Nanobody substitutions against a Paenibacillus lamin tail domain-containing protein

The target was a lamin tail domain-containing protein from Paenibacillus, or possibly one domain of it: MPDTGSPPAQVDGSIRIAGVVVQTEDGSSETVTLLNASDRAIDLTGWAIANKAKQKHKIHGIIEPGEFMTIPIAGPAFFRDKGDIITLFDRKGLKVAGASYTKNQVNPGWTILF

The starting nanobody was: QVQLQESGGGLVQPGGSLRLSCAASGYTVRNSWANWVRQAPGEGREWVSGIGSNESVTYYADSVKGRFTIARDNVKNTLYLLMDSLKSDDTAVYYCARLVPDKDTKRAKAYWGQGTQVTVSS

Predicted starting complex, target first:
Amino acid sequence: MPDTGSPPAQVDGSIRIAGVVVQTEDGSSETVTLLNASDRAIDLTGWAIANKAKQKHKIHGIIEPGEFMTIPIAGPAFFRDKGDIITLFDRKGLKVAGASYTKNQVNPGWTILF
Amino acid sequence: QVQLQESGGGLVQPGGSLRLSCAASGYTVRNSWANWVRQAPGEGREWVSGIGSNESVTYYADSVKGRFTIARDNVKNTLYLLMDSLKSDDTAVYYCARLVPDKDTKRAKAYWGQGTQVTVSS
Repeated sequence: MPDTGSPPAQVDGSIRIAGVVVQTEDGSSETVTLLNASDRAIDLTGWAIANKAKQKHKIHGIIEPGEFMTIPIAGPAFFRDKGDIITLFDRKGLKVAGASYTKNQVNPGWTILF
Repeated sequence: QVQLQESGGGLVQPGGSLRLSCAASGYTVRNSWANWVRQAPGEGREWVSGIGSNESVTYYADSVKGRFTIARDNVKNTLYLLMDSLKSDDTAVYYCARLVPDKDTKRAKAYWGQGTQVTVSS
């Protein structure tokens, strides 16, 4: 069978992790903010955000070119206040972006910008 | 709140150059994510270039690589797009967009400017 179309990896790899909200003062959700740094809309169905402990949170939505999209992360304390790694996986489970923060960057409820 | 104001657009011949500016006011927006996005008449939006909080990390759409340069001046709270070797396909309204922490909510929000028209015509 000819390989006629791996999805364009560059398009999926054009999503950037722009920010994260870790630990909230008022019980609000933690969030990840993504940027579509490409010239096409990207359907995030089947994509996932993971932490250092390799727990995954499935995401969805269509992110338009140049759009910043803030995604709430369900559940308590998905990201550690002592530092963590944020990984974005596409629907095939391939890493397309990563970011990390240290304990000293955490200010509860504030967005850490990457 | 934060307001973004683009300037520097205009009419230019093919092969010409322009420098777009996006000045931020209402709050100091140092070290924020910033983009240029453009939209031609009747077309969808097209991301052009981006710069992250680390100035050495810049991104360009394939259609503009080698011709456009994004820069940020954190002292002046201004984002720039230096456009060289302009082509008719570059005709569009150019918008800046920035991800800025909101001091009231602590969370970052995306802010968009009003746009500046670039017309490349022979």

Every structure and outcome described here came from a computer prediction of the complex, and none was measured in a laboratory.

The first round made N35W/A108Q in the nanobody (numbered sequentially along the chain), and predicted affinity was far lower. Asn35 in CDR1 had rested on target Leu35, while Ala108 in CDR3 had lain against target Thr111 and hydrogen-bonded to it through the backbone. The variant could not be placed reliably on the target. Either larger side chain may have crowded the interface, and the starting design remained the current lead.

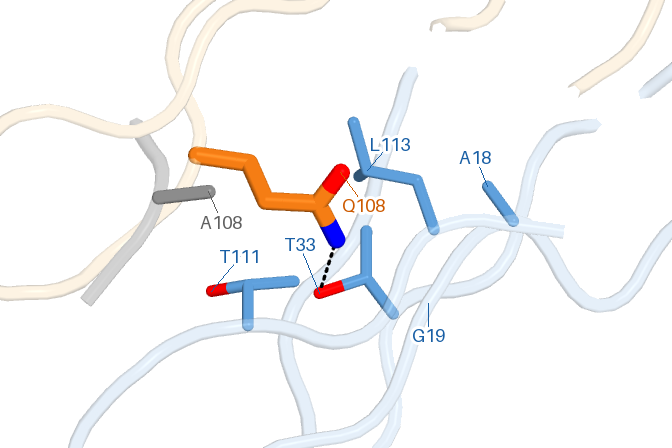
A108Q is shown near target Thr33, Thr111 and Leu113, with the old side chain gray, the new one orange and target residues blue. Here and below, any dashes link polar atoms that lie close in one sampled model; the text goes by what most predictions agree on, which may be fewer bonds.

Round two tried W33Y/A110T, and predicted binding was improved. In CDR1, Tyr33 kept the tryptophan's contacts with target Ala18, Leu35 and Phe68 but exchanged Arg16 for Phe114. In CDR3, Thr110 met target Phe68 as the alanine had, while binder Leu99 lost touch with target Ala18. The smaller ring may have suited this hydrophobic patch, although its effect could not be separated from the threonine's. Both substitutions were carried forward.

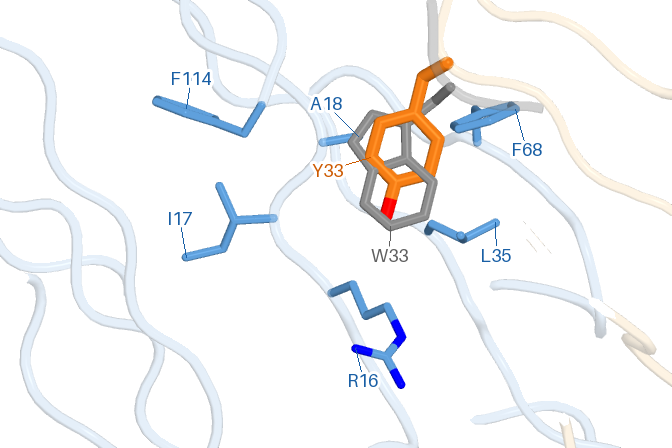
W33Y is shown among target Arg16, Ala18, Leu35, Phe68 and Phe114.

With L99M/K106Q, both in CDR3, round three scored below the current lead. Met99 kept the leucine's contacts with target Thr33 and Phe68, gaining Ala18 but losing Leu113. Binder Lys106 had lain along target Gly109 and Trp110 and formed a backbone-to-backbone hydrogen bond with Thr111, whereas glutamine only grazed target Ser28 and Gly109. Binder Arg107 also lost its bond to the backbone of target Ser29, suggesting a loosened loop.

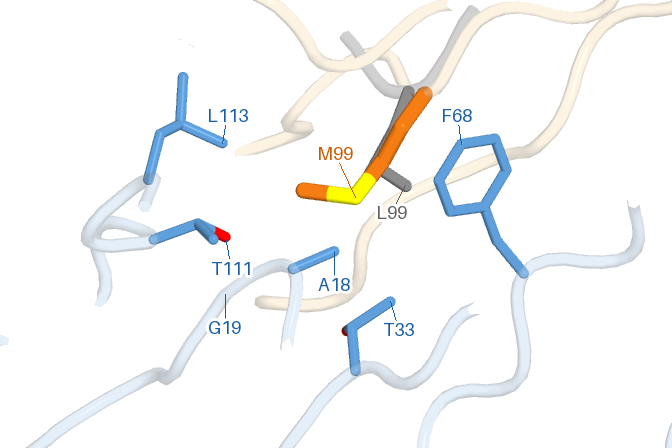
L99M is shown beside target Ala18, Thr33, Phe68 and Leu113.

Round four made Y33R alone, giving what was expected to be a much weaker binder. The tyrosine had covered target Ala18, Leu35, Phe68 and Phe114, and with arginine no dependable arrangement of the complex emerged. Burying a charge among nonpolar side chains is costly, which probably explained the result.

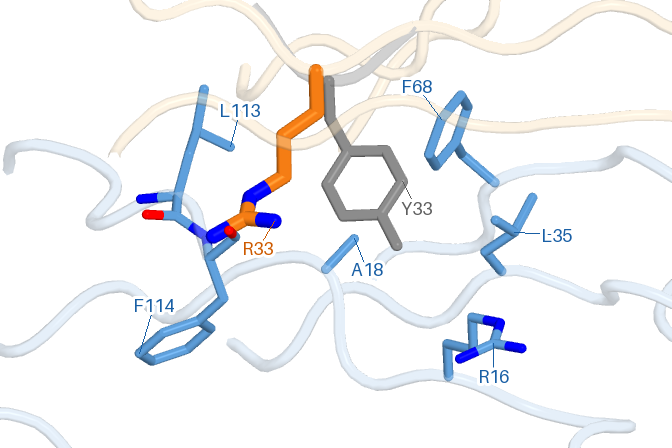
Y33R is overlaid on the earlier design's pose, near target Ala18, Leu35, Phe68 and Phe114.

In round five, Y59W/A108Y greatly reduced predicted binding. Trp59 in CDR2 leaned on target Arg16 just as tyrosine had. Binder Tyr108 touched target Thr111 and Leu113 but lacked the alanine's backbone hydrogen bond, and binder Leu99 and Pro101 both lost contact with that leucine. Binder Tyr33 gained a bond to the backbone of target Ile17, while framework Trp47 lost one to target Ser38. The ring at 108 may have displaced its neighbours, though neither substitution was tested alone.

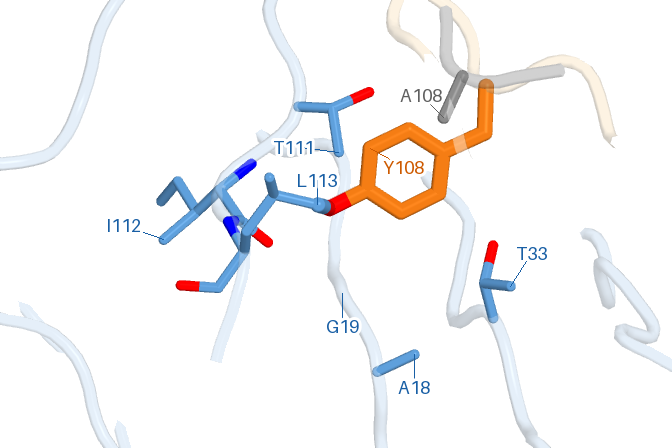
A108Y is shown with target Thr33, Thr111 and Leu113.

N54G, in round six, left predicted binding essentially unchanged. Asn54 in CDR2 had only brushed target Phe114, and glycine made no lasting contact. Binder Ser53 lost its hydrogen bond to the backbone of target Leu113, apparently at little cost. The substitution was not kept.

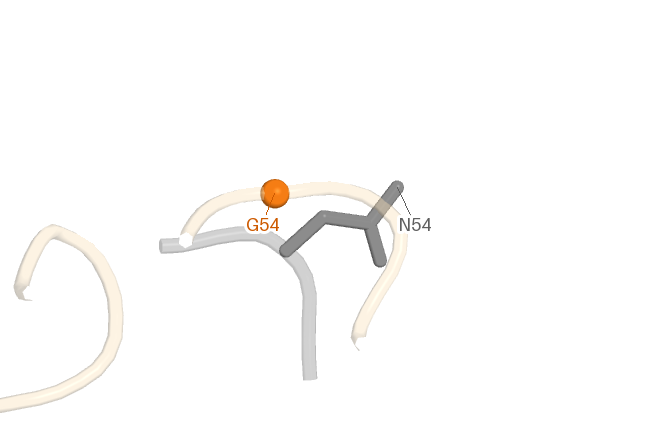
N54G is shown with no target residue close enough to draw.

Round seven combined L99M/A108T and scored far below the current lead. Binder Met99 retained the leucine's partners and added target Ala18. Binder Thr108 hydrogen-bonded to target Thr111 but no longer nestled against it as alanine had. Binder Lys106 also lost its backbone bond to that threonine, and framework Trp47 came away from target Gly66. A branched residue at 108 may have disturbed the loop, but the methionine could have shared the blame.

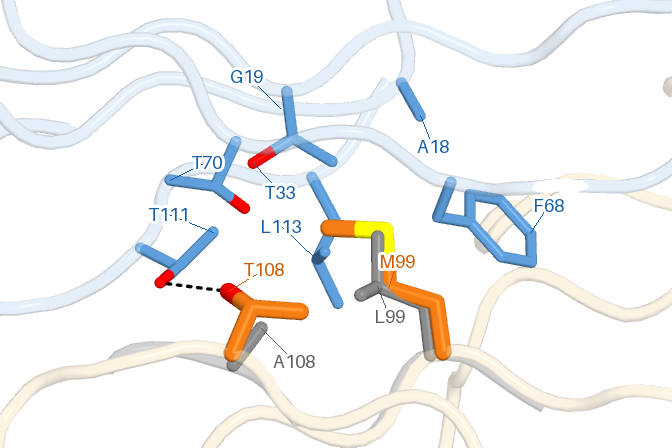
L99M/A108T is shown among target Ala18, Phe68, Thr111 and Leu113.

For S32A in round eight, predicted affinity was lower. Serine and alanine at this CDR1 position both made only glancing contact with target Leu113, so the contacts did not explain the loss.

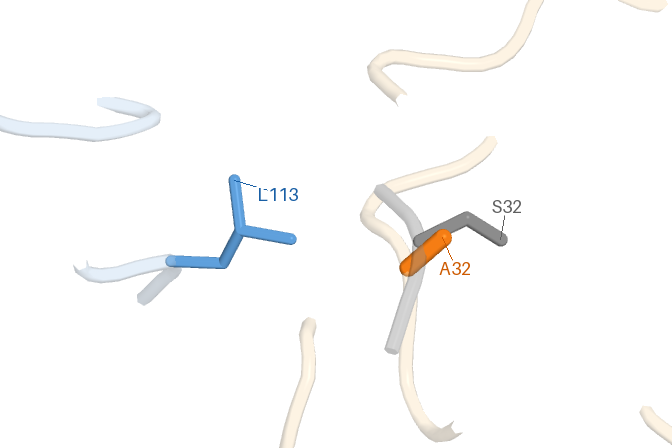
S32A is shown next to target Leu113.

The ninth round's variant, S53I/R107H, was expected to be a weaker binder. Ile53 in CDR2 still touched target Leu113, and His107 in CDR3 still touched target Val21. However, the serine's hydrogen bond to the backbone of target Leu113 disappeared, as did the arginine's to that of target Ser29. Isoleucine has no hydroxyl and histidine lacks arginine's reach. Since the serine's bond had seemed dispensable in round six, the arginine's may have mattered more.

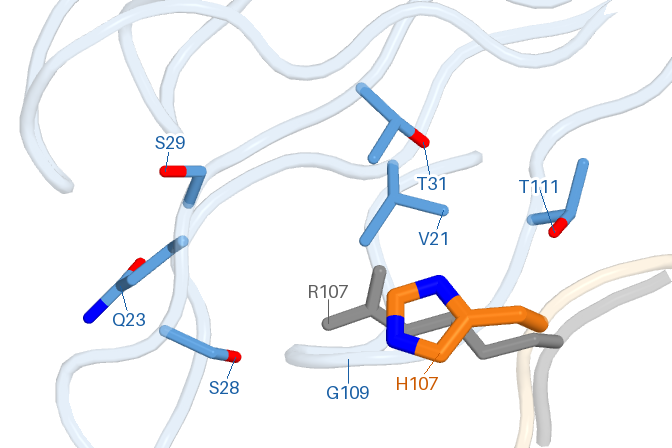
R107H is shown near target Val21, Ser28 and Ser29.

Round ten introduced S32W/A108Y, and predicted binding was reduced. Despite its size, binder Trp32 skimmed target Leu113 much as serine had. Binder Tyr108 again met target Thr111 and Leu113 without the alanine's backbone bond. Binder Lys106 lost its bond to target Thr111 and binder Arg107 left target Val21, although binder Asn35 gained a bond to the backbone of target Gly66. This again suggested that a ring at 108 unsettled CDR3.

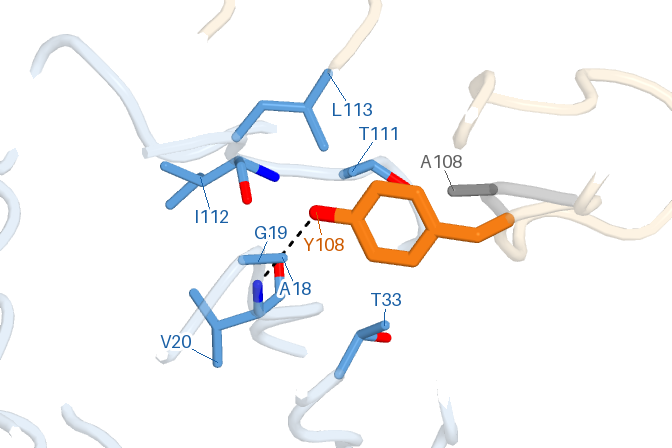
A108Y is shown beside target Val20, Thr111, Ile112 and Leu113.

N31W/D102W followed in round eleven, with much lower predicted affinity. Trp31 in CDR1 gave up the asparagine's faint contact with target Leu113. In CDR3, Asp102 had scarcely reached target Trp110, whereas the new tryptophan's backbone bonded to target Thr111. The nanobody shifted: its Lys103 formed a salt bridge with target Glu25 and took over target Gly109 and Trp110 from its Lys106, which also lost its backbone bond. The new contacts apparently did not repay the rearrangement.

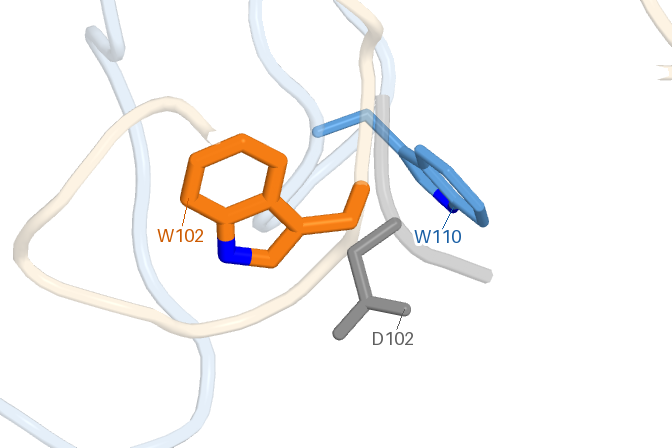
D102W is shown with target Trp110.

Round twelve made K106G, and predicted affinity was higher. Glycine gave up the lysine's packing against target Gly109 and Trp110, but kept the backbone pairing with target Thr111 and added further hydrogen bonding to it. Binder Pro101 also gained contact with that threonine, while binder Arg107 lost target Val21. Glycine's small size and flexibility plausibly let the main chain settle more favorably. This variant became the current lead.

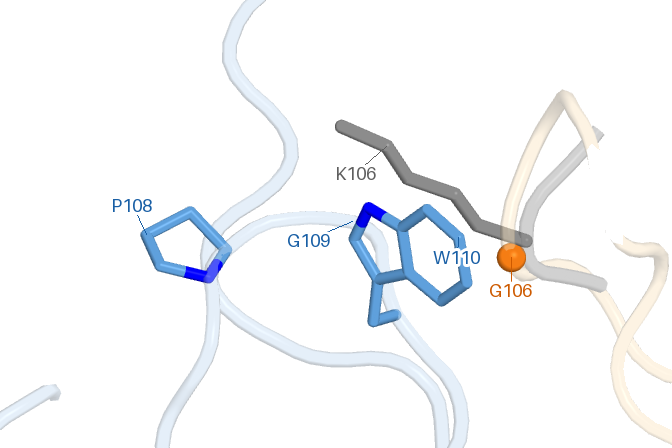
K106G is shown near target Pro108, Gly109 and Trp110.

In round thirteen, N31S/A108P scored above the current lead. Binder Ser31, like the asparagine, hardly met target Leu113. Binder Pro108 traded the alanine's packing and backbone bond at target Thr111 for contact with target Thr70, and binder Asn35 lost a contact with target Phe68. Proline restricts the backbone and may have held CDR3 in a useful shape, though this round did not isolate it. Both substitutions were kept.

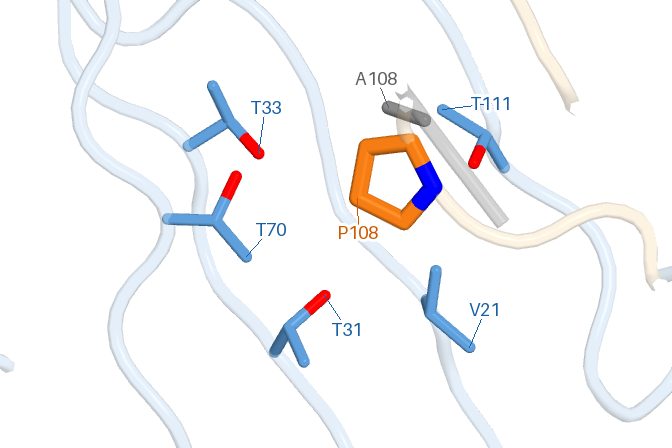
A108P is shown among target Thr31, Thr33, Thr70 and Thr111.

Predicted binding was about the same after K103M in round fourteen. Both side chains at this CDR3 position merely brushed target Trp110, so the charge seemed to contribute little in this pose. The current lead kept its lysine.

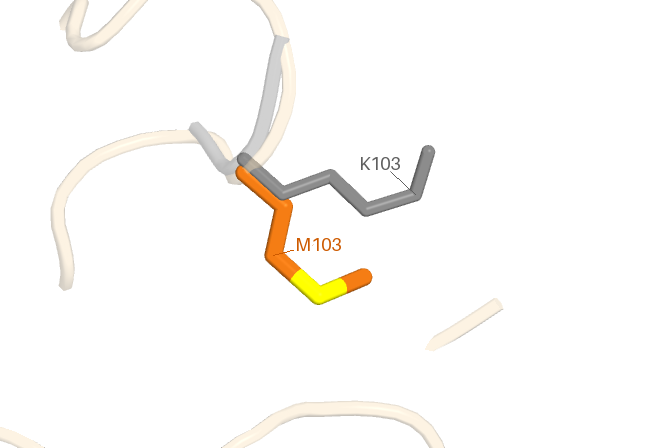
K103M is shown without any target residue in drawing range.

Round fifteen tested P108H, and predicted affinity fell sharply. Where proline had rested on target Thr70, histidine hydrogen-bonded to target Thr33, Thr70 and Thr111 and pressed against the last, while binder Pro101 lost target Trp110. Extra hydrogen bonds need not help, because polar groups must shed water to form them. That cost, added bulk or lost rigidity could have outweighed the gains.

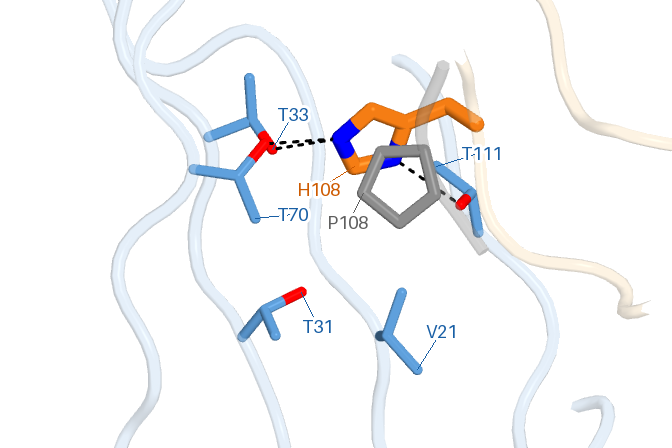
P108H is shown with target Thr33, Thr70 and Thr111.

K103I/P108A, in round sixteen, was expected to be a weaker binder. Binder Ile103 stayed at the fringe of target Trp110, as lysine had. Binder Ala108 recovered its packing and backbone bond with target Thr111 but gave up target Thr70. Because position 103 had tolerated methionine, removing the proline was the likelier cause.

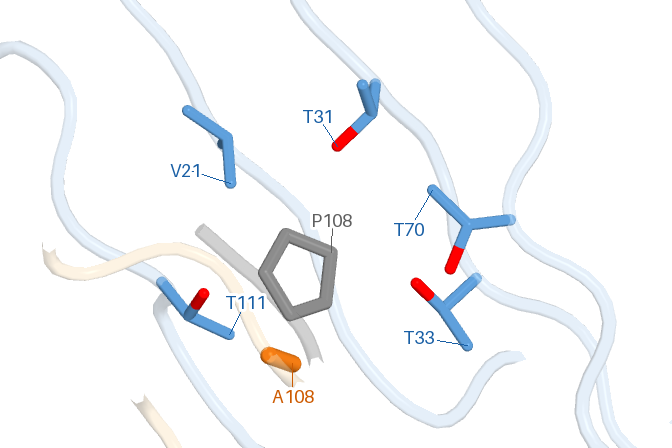
P108A is shown beside target Val21, Thr70 and Thr111.

Round seventeen paired G52M/T105N, which reduced predicted binding. Met52 in CDR2 lay against target Phe114, which glycine had only grazed. Asn105 in CDR3 remained, like threonine, in light contact with target Gly109 and Trp110. The contacts offered no clear reason for the decline.

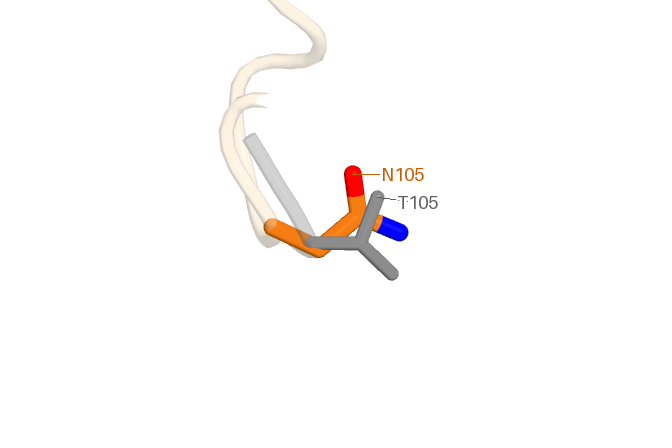
T105N is shown with no target residue near enough to include.

With Y33F/S53G in round eighteen, predicted affinity was roughly unchanged. Binder Phe33 covered target Ala18, Leu35, Phe68 and Phe114 as tyrosine had, suggesting that the ring mattered more than its hydroxyl. Binder Gly53 lost the serine's hydrogen bond and close packing with target Leu113, only skimming that residue and Phe114. Neither substitution was adopted.

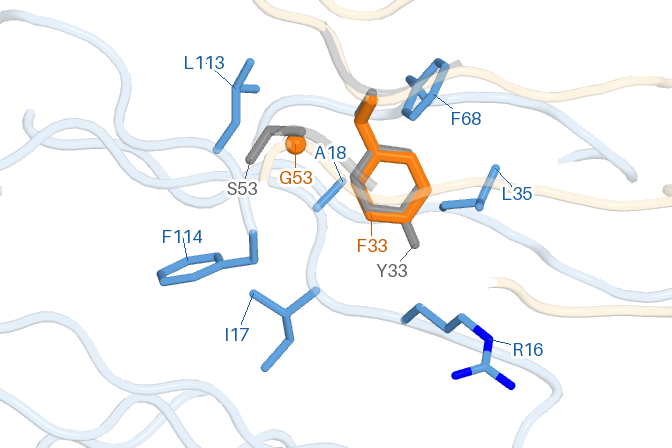
Y33F/S53G is shown among target Ala18, Leu35, Phe68, Leu113 and Phe114.

Round nineteen made Y59P/L99D and scored far below the current lead. Binder Tyr59 had leaned on target Arg16, and binder Leu99 had sat among target Ala18, Thr33, Phe68 and Leu113. The prediction gave no trustworthy placement for the variant. Aspartate would have brought charge into a largely nonpolar site, and proline may have distorted the CDR2 backbone, so either could have been responsible.

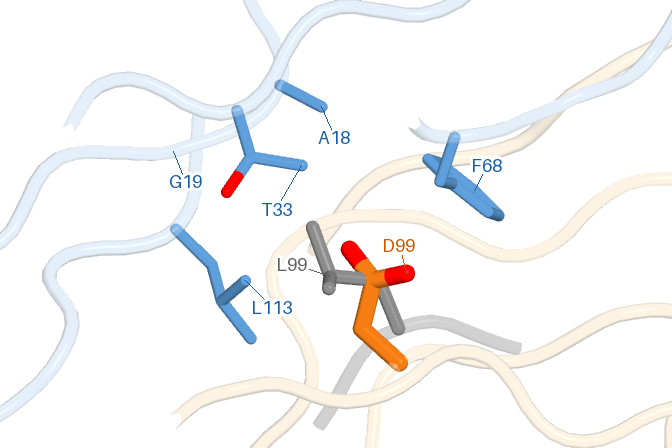
L99D is overlaid on the earlier design's pose, near target Ala18, Thr33, Phe68 and Leu113.

The best design overall came from round thirteen and carried N31S/W33Y/K106G/A108P/A110T. Its interface was modelled with confidence, and its predicted affinity was far higher than that of the start.

Its sequence was: QVQLQESGGGLVQPGGSLRLSCAASGYTVRSSYANWVRQAPGEGREWVSGIGSNESVTYYADSVKGRFTIARDNVKNTLYLLMDSLKSDDTAVYYCARLVPDKDTGRPKTYWGQGTQVTVSS

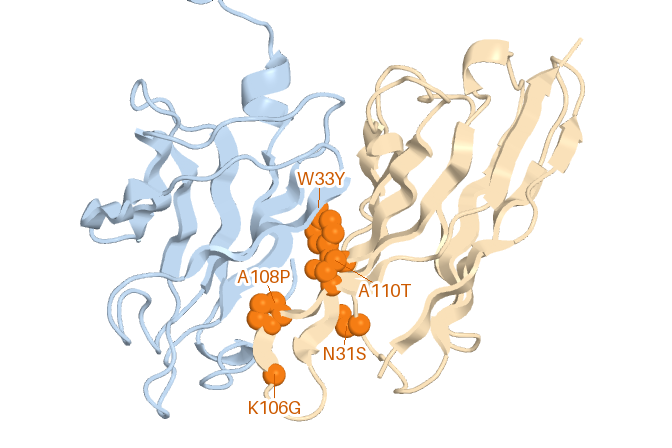
The whole final complex is shown with the target pale blue, the binder pale orange and side chains that differ from the start as orange spheres.

Against this target, the predictions favored a hydrophobic centre: tyrosine, or probably phenylalanine, at binder position 33 over target Ala18, Leu35, Phe68 and Phe114, with binder Leu99 alongside. In CDR3 they favored Gly106 bonding through its backbone to target Thr111, Pro108 against target Thr70, and probably Arg107 reaching target Ser28 and Ser29. The binder's Trp47, Tyr59, Pro101 and Thr110 supplied surrounding contacts, though none was varied alone, while its positions 54 and 103 each tolerated a substitution. The predictions disfavored charge in the hydrophobic centre, alanine in place of binder Ser32, and every variant with a bulky or polar residue at 108. Overall, they appeared to reward a compact, well-seated CDR3 more than added contacts.